The target was the transcription antitermination protein NusB from an Acholeplasmataceae bacterium.

Target sequence: MKRTNSRIMAMIVLYNYEITNEINIKSIEEMIDDNDFAYDKDFTSALIKGILENTEEIDYIISTNLENYTIDRLSYIDRNLIRIGVFEMMKTDTPKNIIINEIIEISKIFTEISGYQTSKFNNALLDKIAQRIYDGK

Starting minibinder sequence: MTERERLLQAIKRESADLISAELLLELKIRRAAASGLSGVAAMLERVEEARQRVARAAREFEDFVKRVR

Predicted starting complex, target first:
């Protein structure tokens, strides 16, 4: 739960960044009650920093695994959830099945807000990317 | 930064705050199905307040545009 909440926070911060070009985690923290939403601030910060520092590599991986589809056509929710998943698969020791399961569970929470992309689409994309990252293809 | 740029950035910031509140509301609704609705009402109020802030920022920009033509 704490790690899941940390990924959700990172996604919201990255969504805000798409709109404002500013990182403002503090304003989002002020909307949550610490008792109701415990998250790992260091993990969230590492996700955000790692994604922003590696955006070209991450987006290249995503773009080359999308068939007849550009990354700009993903909703902001889906795009940034996929970025989190890709970053974790590339740069952390978390097992891929845990990463994919976590991202898809979060995707299911926000399905009605995310628009066209479904958790099934996101799952297929992350599975394909994982094959390339872990199998050396 | 010009006044136009500042007013546009204010709209973006208030819009981002509204979206953040809406995402957190959706999360609370989805989790509350098992545990009750106590936090949902408070977050609904935060969402309405954020909507009013976006509306005010948009009106302020519109008024600026009318002044400078």
């Amino acid at each position: 739960m704490k790690r899941t909440n940390s990924r959700i926070m990172a996604m919201i911060v990255l969504y805000n960044y798409e709109i404002t070009n500013e990182i403002n985690i503090k304003s989002i923290e002020e909307m949550i009650d610490d008792n109701d939403f415990a998250y790992d601030k260091d993990f969230t910060s590492a996700l955000i920093k790692g994604i922003l520092e590696n955006t070209e590599e991450i987006d290249y991986i995503i773009s080359t695994n999308l068939e007849n589809y550009t990354i700009d056509r993903l909703s902001y929710i889906d795009r940034n959830l996929i970025r989190i998943g890709v970053f974790e698969m590339m740069k952390t020791d978390t097992p891929k099945n845990i990463i994919i399961n976590e991202i898809i569970e979060i995707s299911k929470i926000f399905t009605e807000i995310s628009g066209y992309q479904t958790s099934k689409f996101n799952n297929a994309l992350l599975d394909k990317i994982a094959q390339r990252i872990y199998d050396g293809k | 930064m010009t006044e136009r740029e500042r007013l546009l950035q204010a709209i973006k910031r208030e819009s981002a705050d509204l979206i953040s509140a809406e995402l957190l509301l959706e999360l609370k609704i989805r989790r509350a199905a098992a545990s009750g609705l106590s936090g949902v009402a408070a977050m609904l109020e935060r969402v309405e307040e954020a909507r009013q802030r976006v509306a005010r920022a948009a009106r302020e920009f519109e008024d600026f545009v009318k002044r400078v033509r």

All structures and binding outcomes below were predicted by computation, and none was measured experimentally.

With E22M and L24M applied to the starting binder, predicted binding was reduced. On the binder's first helix, L24 had rested against target I12, M31 and I32, whereas methionine exchanged target M31 for F37. Position 22 lost its faint contact with target I113. The flexible methionine may have fitted the hydrophobic patch less well than leucine, although neither edit was tested alone.

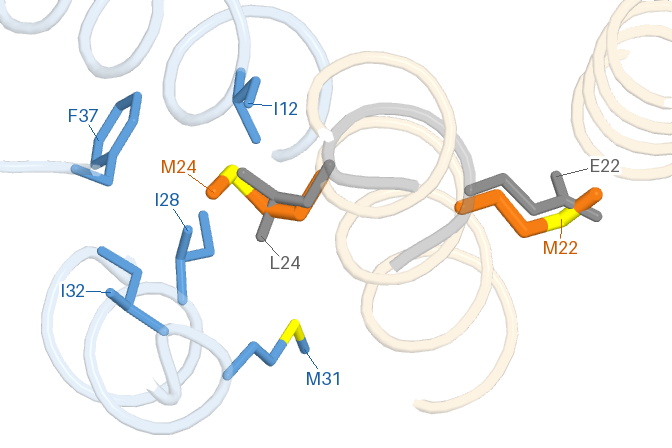
Binder edits L24M and E22M near target I12, I28, M31, I32 and F37, with old side chains gray, new ones orange and target residues blue. Throughout, dashed lines are the polar contacts of just the one model drawn; the description keeps to bonds found in a majority of the models.

The outcome of K12L, L23A and R31A was a large loss in predicted binding. No reliable binding mode remained. Previously, binder K12 had lain against target I19, binder L23 against target I12, F110 and I113, and binder R31 against target M1, with a hydrogen bond to target N5. Truncating L23 plausibly left a hydrophobic gap, but the other edits could also have contributed.

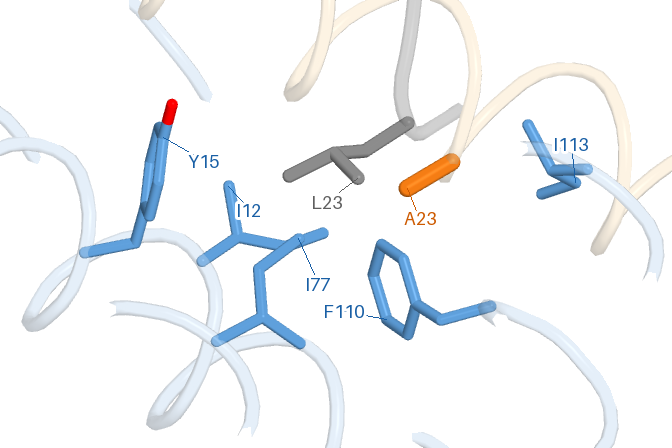
Binder edit L23A with target I12, Y15, I77, F110 and I113.

With K12Q, A16N and R46Y, the binder was expected to bind far less avidly. Its placement again became uncertain. Binder A16 had sat against target N16 and I19, where a larger, polar asparagine may have been hard to accommodate. On the second helix, binder R46 had touched target M31 and hydrogen bonded to the backbone of target E30, which tyrosine might not reproduce.

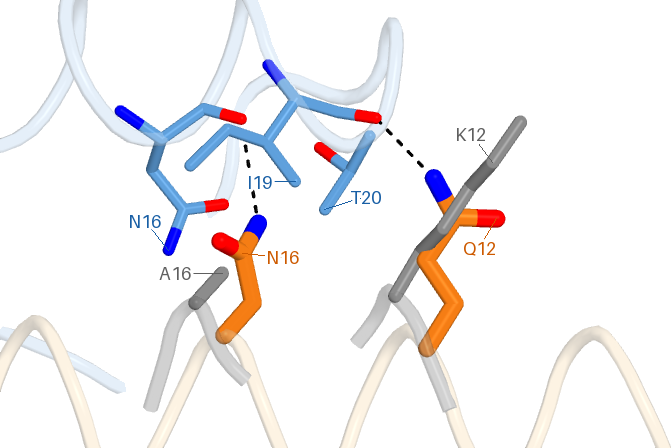
Binder edits A16N and K12Q with target N16, I19 and T20.

For L24A and R46Q, predicted binding deteriorated sharply. The complex could not be modelled with confidence. Alanine removed most of the side chain that had covered target I12, M31 and I32, and glutamine lacked the reach and charge of arginine. Both edits therefore probably weakened the hold on the region around target M31.

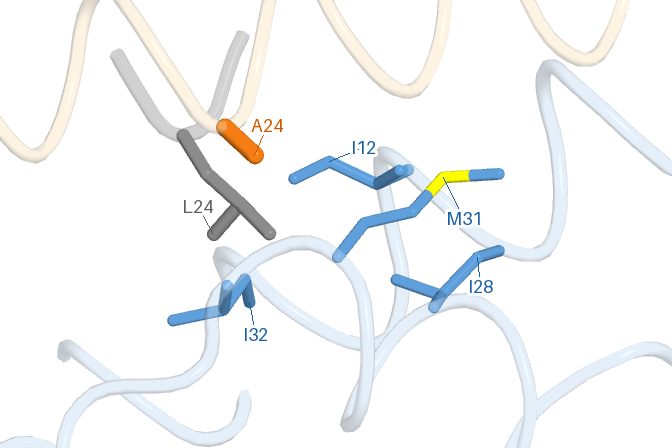
Binder edit L24A with target I12, I28, M31 and I32.

The model estimated that K12Q and L24Y diminished binding. Binder Y24 met target I32, D34 and F37 and hydrogen bonded to D34, but gave up the contacts leucine had made with target I12 and M31. Binder Q12 only grazed target I19 and T20, and nearby binder Q9 lost its hydrogen bonds to target T20 and E22. The gains around position 24 apparently did not offset these losses.

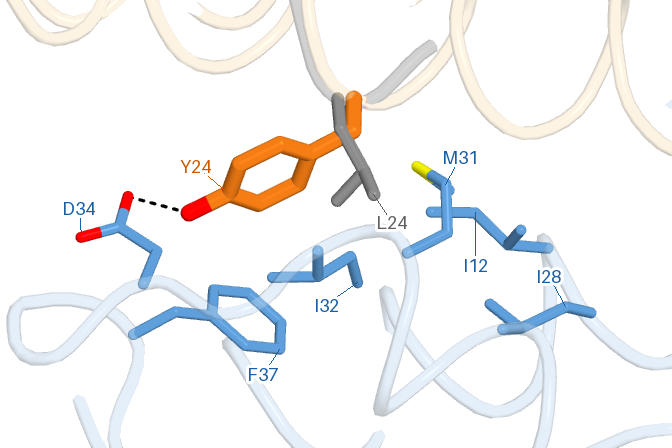
Binder edit L24Y with target I12, I28, M31, I32, D34 and F37.

D17L and R30K pushed predicted binding upward. Binder L17 kept aspartate's contact with target M31 and added target S27, probably suiting the methionine better than a charged group had. Binder K30 still lay against target I109 and now also hydrogen bonded to its backbone. Either edit could have produced the gain, and both were carried forward as the current lead.

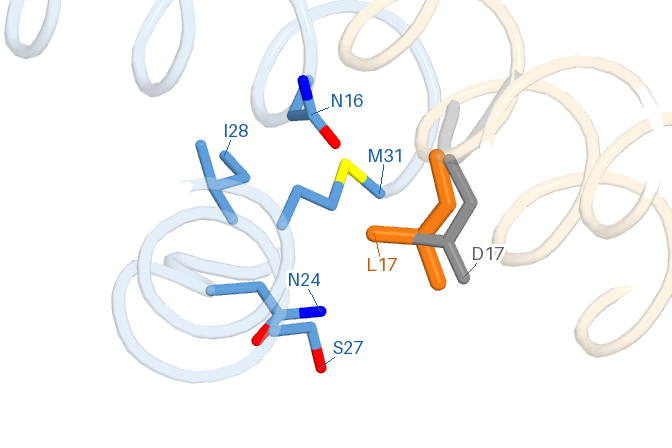
Binder edit D17L with target N16, N24, S27, I28 and M31.

With K12L, L24V and R31L applied to the current lead, predicted binding was greatly reduced. The shorter binder V24 retained target I32 but no longer reached I12 or M31. Binder L31 lost arginine's contacts with target M1 and N5, binder L12 only brushed target I19, and the hydrogen bonds of binder Q9 disappeared. Hydrophobic character evidently did not make up for the lost reach and polar contacts.

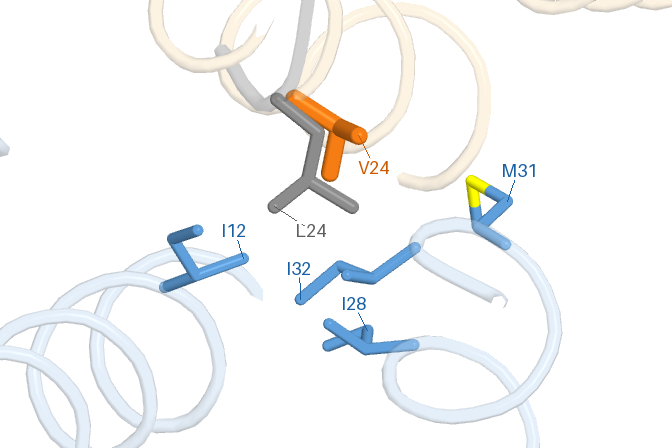
Binder edit L24V with target I12, I28, M31 and I32.

The outcome of I19L and E26G was a loss in predicted binding. At binder position 19, leucine met target Y15 as isoleucine had. Binder G26 lost glutamate's contact with target F110, while binder L23 parted from target I12 and binder K30 lost its hydrogen bond. Glycine, which lacks a side chain and tends to destabilize helices, was the likelier cause.

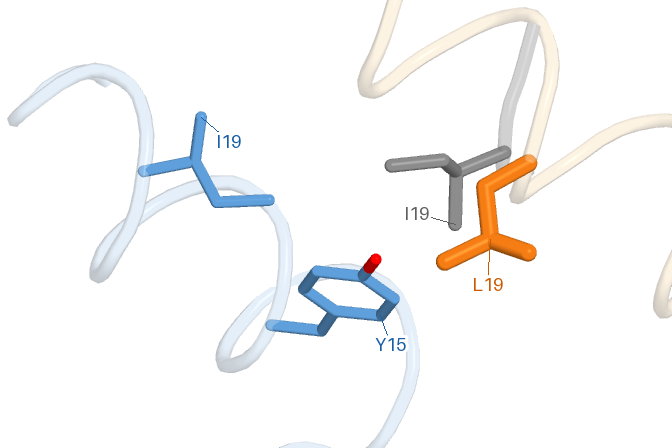
Binder edit I19L with target Y15 and I19.

With L17F, L24Y and L27I, the binder was expected to bind about as before. Binder F17 preserved the contacts with target S27 and M31. Binder Y24 again traded target I12 and M31 for D34 and F37, while binder I27 kept target I8, I109 and F110 but released F37. Tyrosine was thus tolerated in this combination, perhaps because it took over target F37. The edits were not kept.

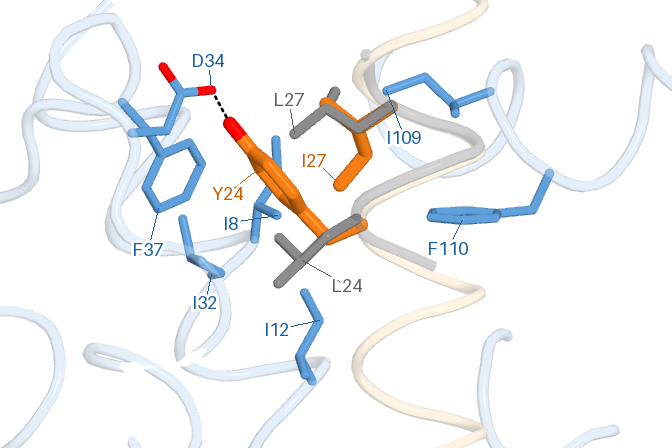
Binder edits L27I and L24Y with target I8, I12, I32, D34, F37, I109 and F110.

For S20W and K30F, predicted binding deteriorated. Binder W20 gave up serine's hydrogen bond to target N16, spread across target I8, I12, I28 and M31, and bonded to the backbone of I28. Binder F30 stayed against target I109 but could not donate lysine's hydrogen bond. Crowding by tryptophan or the loss of that bond may have outweighed the broader contact.

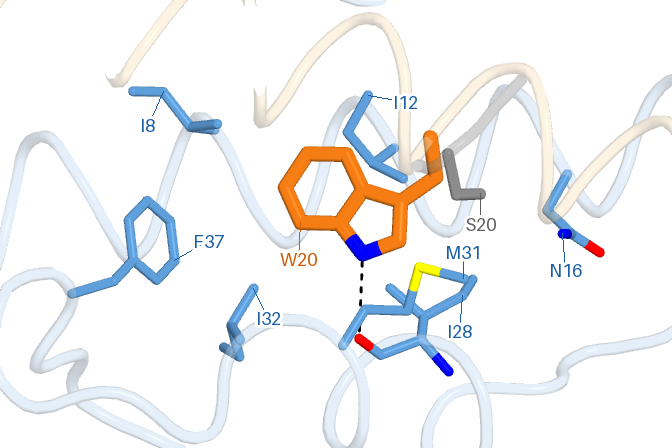
Binder edit S20W with target I8, I12, N16, I28, M31, I32 and F37.

The model estimated that S20A, E26V and M43Q left binding essentially unchanged. Binder A20 touched target I28 and M31, and the backbone of binder A16 supplied a hydrogen bond to target N16 in place of serine's. Binder V26 maintained the contact with target F110, and position 43 remained marginal, but binder K30 lost its hydrogen bond. Gains and losses may have cancelled, and the current lead stood.

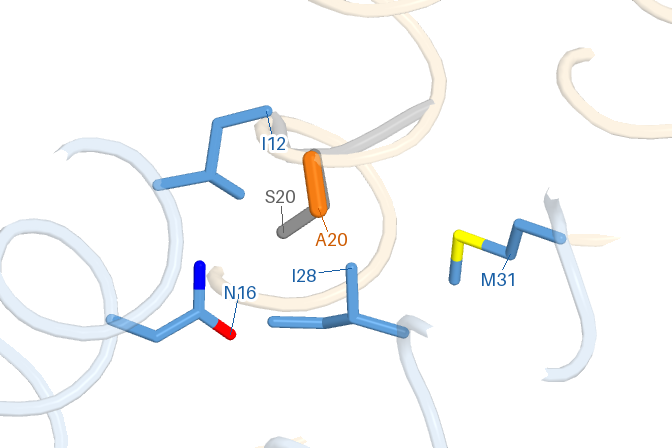
Binder edit S20A with target I12, N16, I28 and M31.

L27M and G39K pushed predicted binding downward. Binder M27 met target I8, F37, I109 and F110, just as leucine had. On the second helix, binder K39 formed a salt bridge with target D36, where glycine had made no lasting contact. The contacts did not explain the decline.

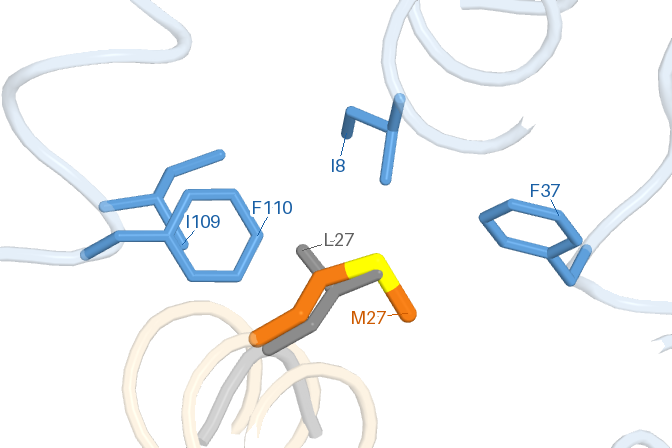
Binder edit L27M with target I8, F37, I109 and F110.

With E26K and M43R applied, predicted binding was roughly maintained. Binder K26 lay against target F110 as glutamate had, suggesting that the aliphatic part of the side chain mattered more than its charge. Binder R43 only skimmed target M31, I32, D36 and F37, and binder K30 lost its hydrogen bond. Neither edit was retained.

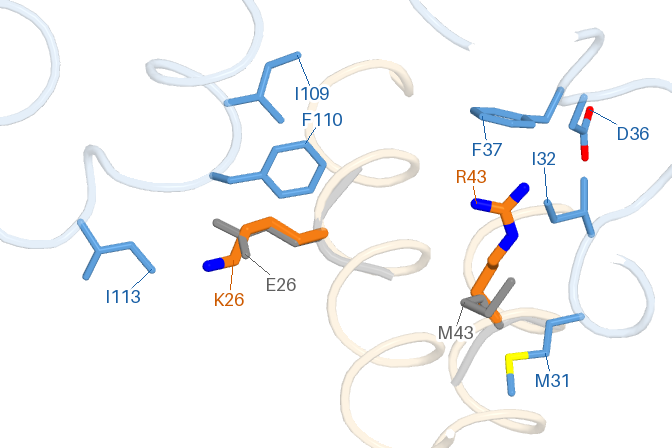
Binder edits E26K and M43R with target M31, I32, D36, F37, I109, F110 and I113.

The outcome of S20A and L44E was an improvement in predicted binding. Binder A20 settled against target I28, replacing serine's contacts with target N16 and M31, and the backbone of binder A16 again bonded to target N16. Position 44 had no stable target contact before or after. Alanine may have suited the nonpolar surface, but it had brought no net gain in the earlier combination, so L44E may have contributed indirectly. This design became the current lead.

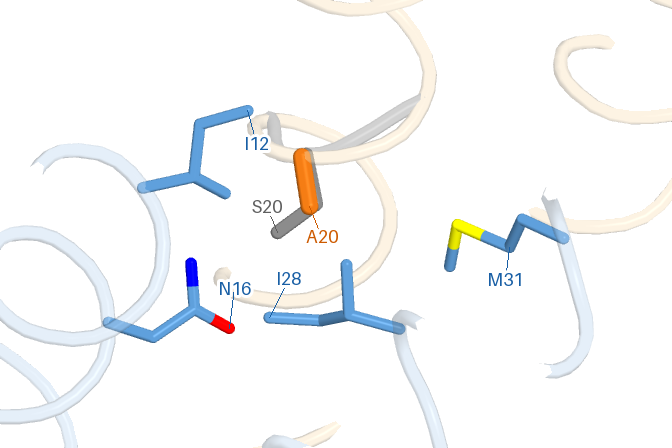
Binder edit S20A with target I12, N16, I28 and M31.

With A32V, A41L and M43Q, the binder was expected to bind more avidly. Binder positions 32 and 41 made no persistent target contact in either form, and Q43, like methionine, only grazed target M31. The backbone hydrogen bond from binder A16 was lost. The contacts did not account for the gain, which may have arisen within the binder's own fold. All three edits entered the current lead.

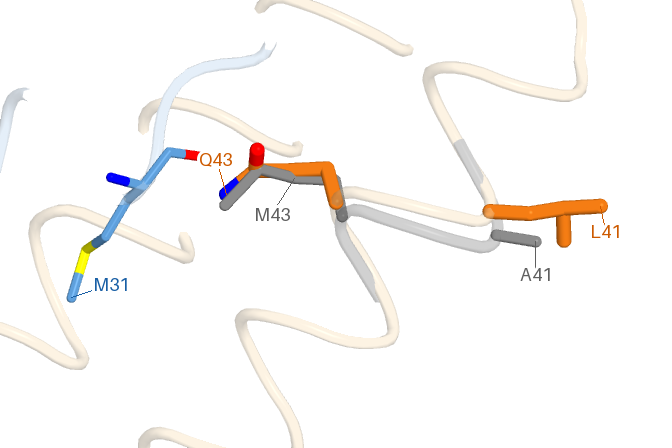
Binder edits M43Q and A41L with target M31.

For L8I and A42K, predicted binding deteriorated. Binder position 8 stayed off the interface, and binder K42 made only a glancing contact with target D33, where alanine had made none. Binder Q43 even gained a hydrogen bond to the backbone of target M31. The contacts offered no explanation, although isoleucine's lower helix propensity might have played a part.

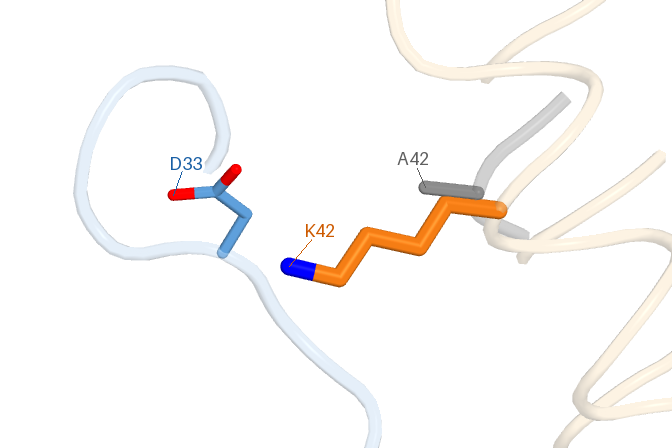
Binder edit A42K with target D33.

The model estimated that K12F and K28N diminished binding. Binder F12 remained on the fringe of target I19 and T20, much like lysine. The short, neutral binder N28 lost the salt bridge to target D36 and formed nothing in its place. This was the clearest structural loss, although the bridge had also been absent from the L17F, L24Y and L27I design, which held level.

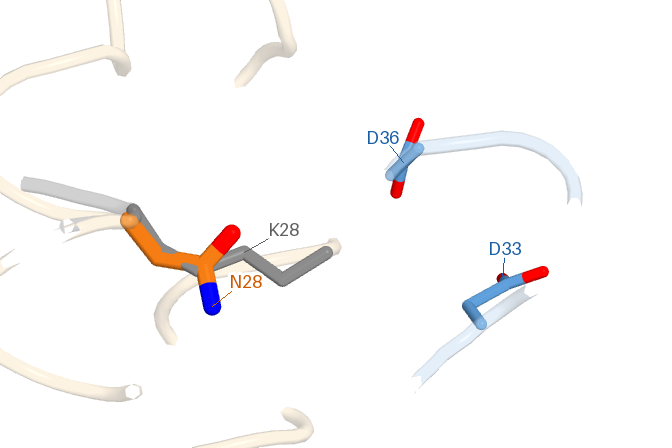
Binder edit K28N with target D33 and D36.

L24S, E26M and K30F pushed predicted binding steeply downward. Binder S24 retained only target I32, abandoning I12 and M31. Binder M26 added target I113 to its contact with F110, and binder F30 reached target E112 but lost the hydrogen bond to target I109. A small polar residue at position 24 probably left the hydrophobic patch poorly covered, in line with the alanine and valine designs. The current lead was unchanged.

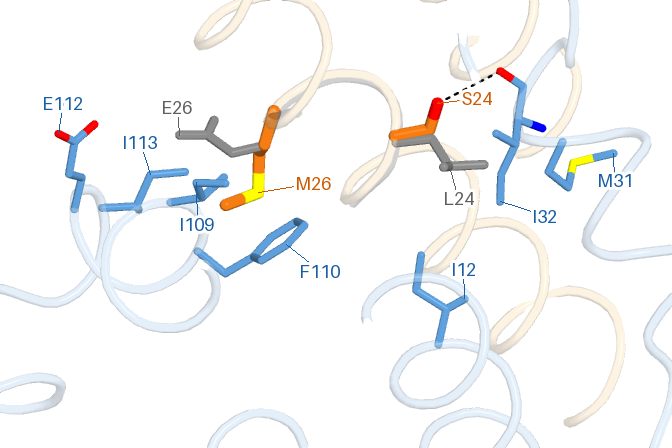
Binder edits L24S and E26M with target I12, M31, I32, I109, F110, E112 and I113.

The best design overall carried D17L, S20A, R30K, A32V, A41L, M43Q and L44E. Its interface was modelled with confidence, and its predicted binding was far better than that of the starting binder.

Final minibinder sequence: MTERERLLQAIKRESALLIAAELLLELKIKRVAASGLSGVLAQEERVEEARQRVARAAREFEDFVKRVR

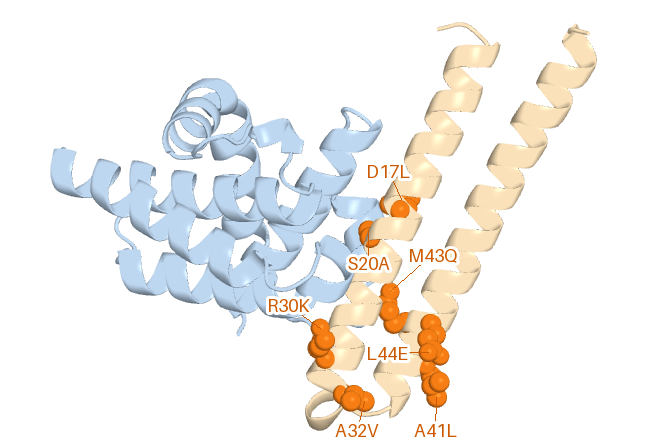
The final complex, with the target pale blue, the binder pale orange and side chains that differ from the start shown as orange spheres.

Overall, the predictions favored a binder whose first helix laid nonpolar side chains across the target's hydrophobic surface. Binder L23 covered target I12, Y15 and F110, binder L24 covered target I12, M31 and I32, and binder L27 covered target I8, F37, I109 and F110. The best design also had leucine at position 17 beside target S27 and M31, isoleucine at 19 against target Y15, and small alanines at 16, 20 and 21. Position 26 tolerated varied side chains against target F110.

Around this core, the favored design used long polar residues. Binder Q9 and R13 engaged target E22, binder K28 paired with target D36, and binder R31 bonded to target N5. Binder K30 and R46 reached the backbone of target I109 and M31, respectively.

Because edits were always combined, the cautions remained inferences. The predictions argued most consistently against shrinking position 24, as designs with alanine, valine or serine there all fared far worse. They also disfavored designs that truncated L23, enlarged A16, replaced K28, R31 or R46, or introduced tryptophan at 20, glycine at 26 or phenylalanine at 30. Added contacts alone did not ensure better predicted binding.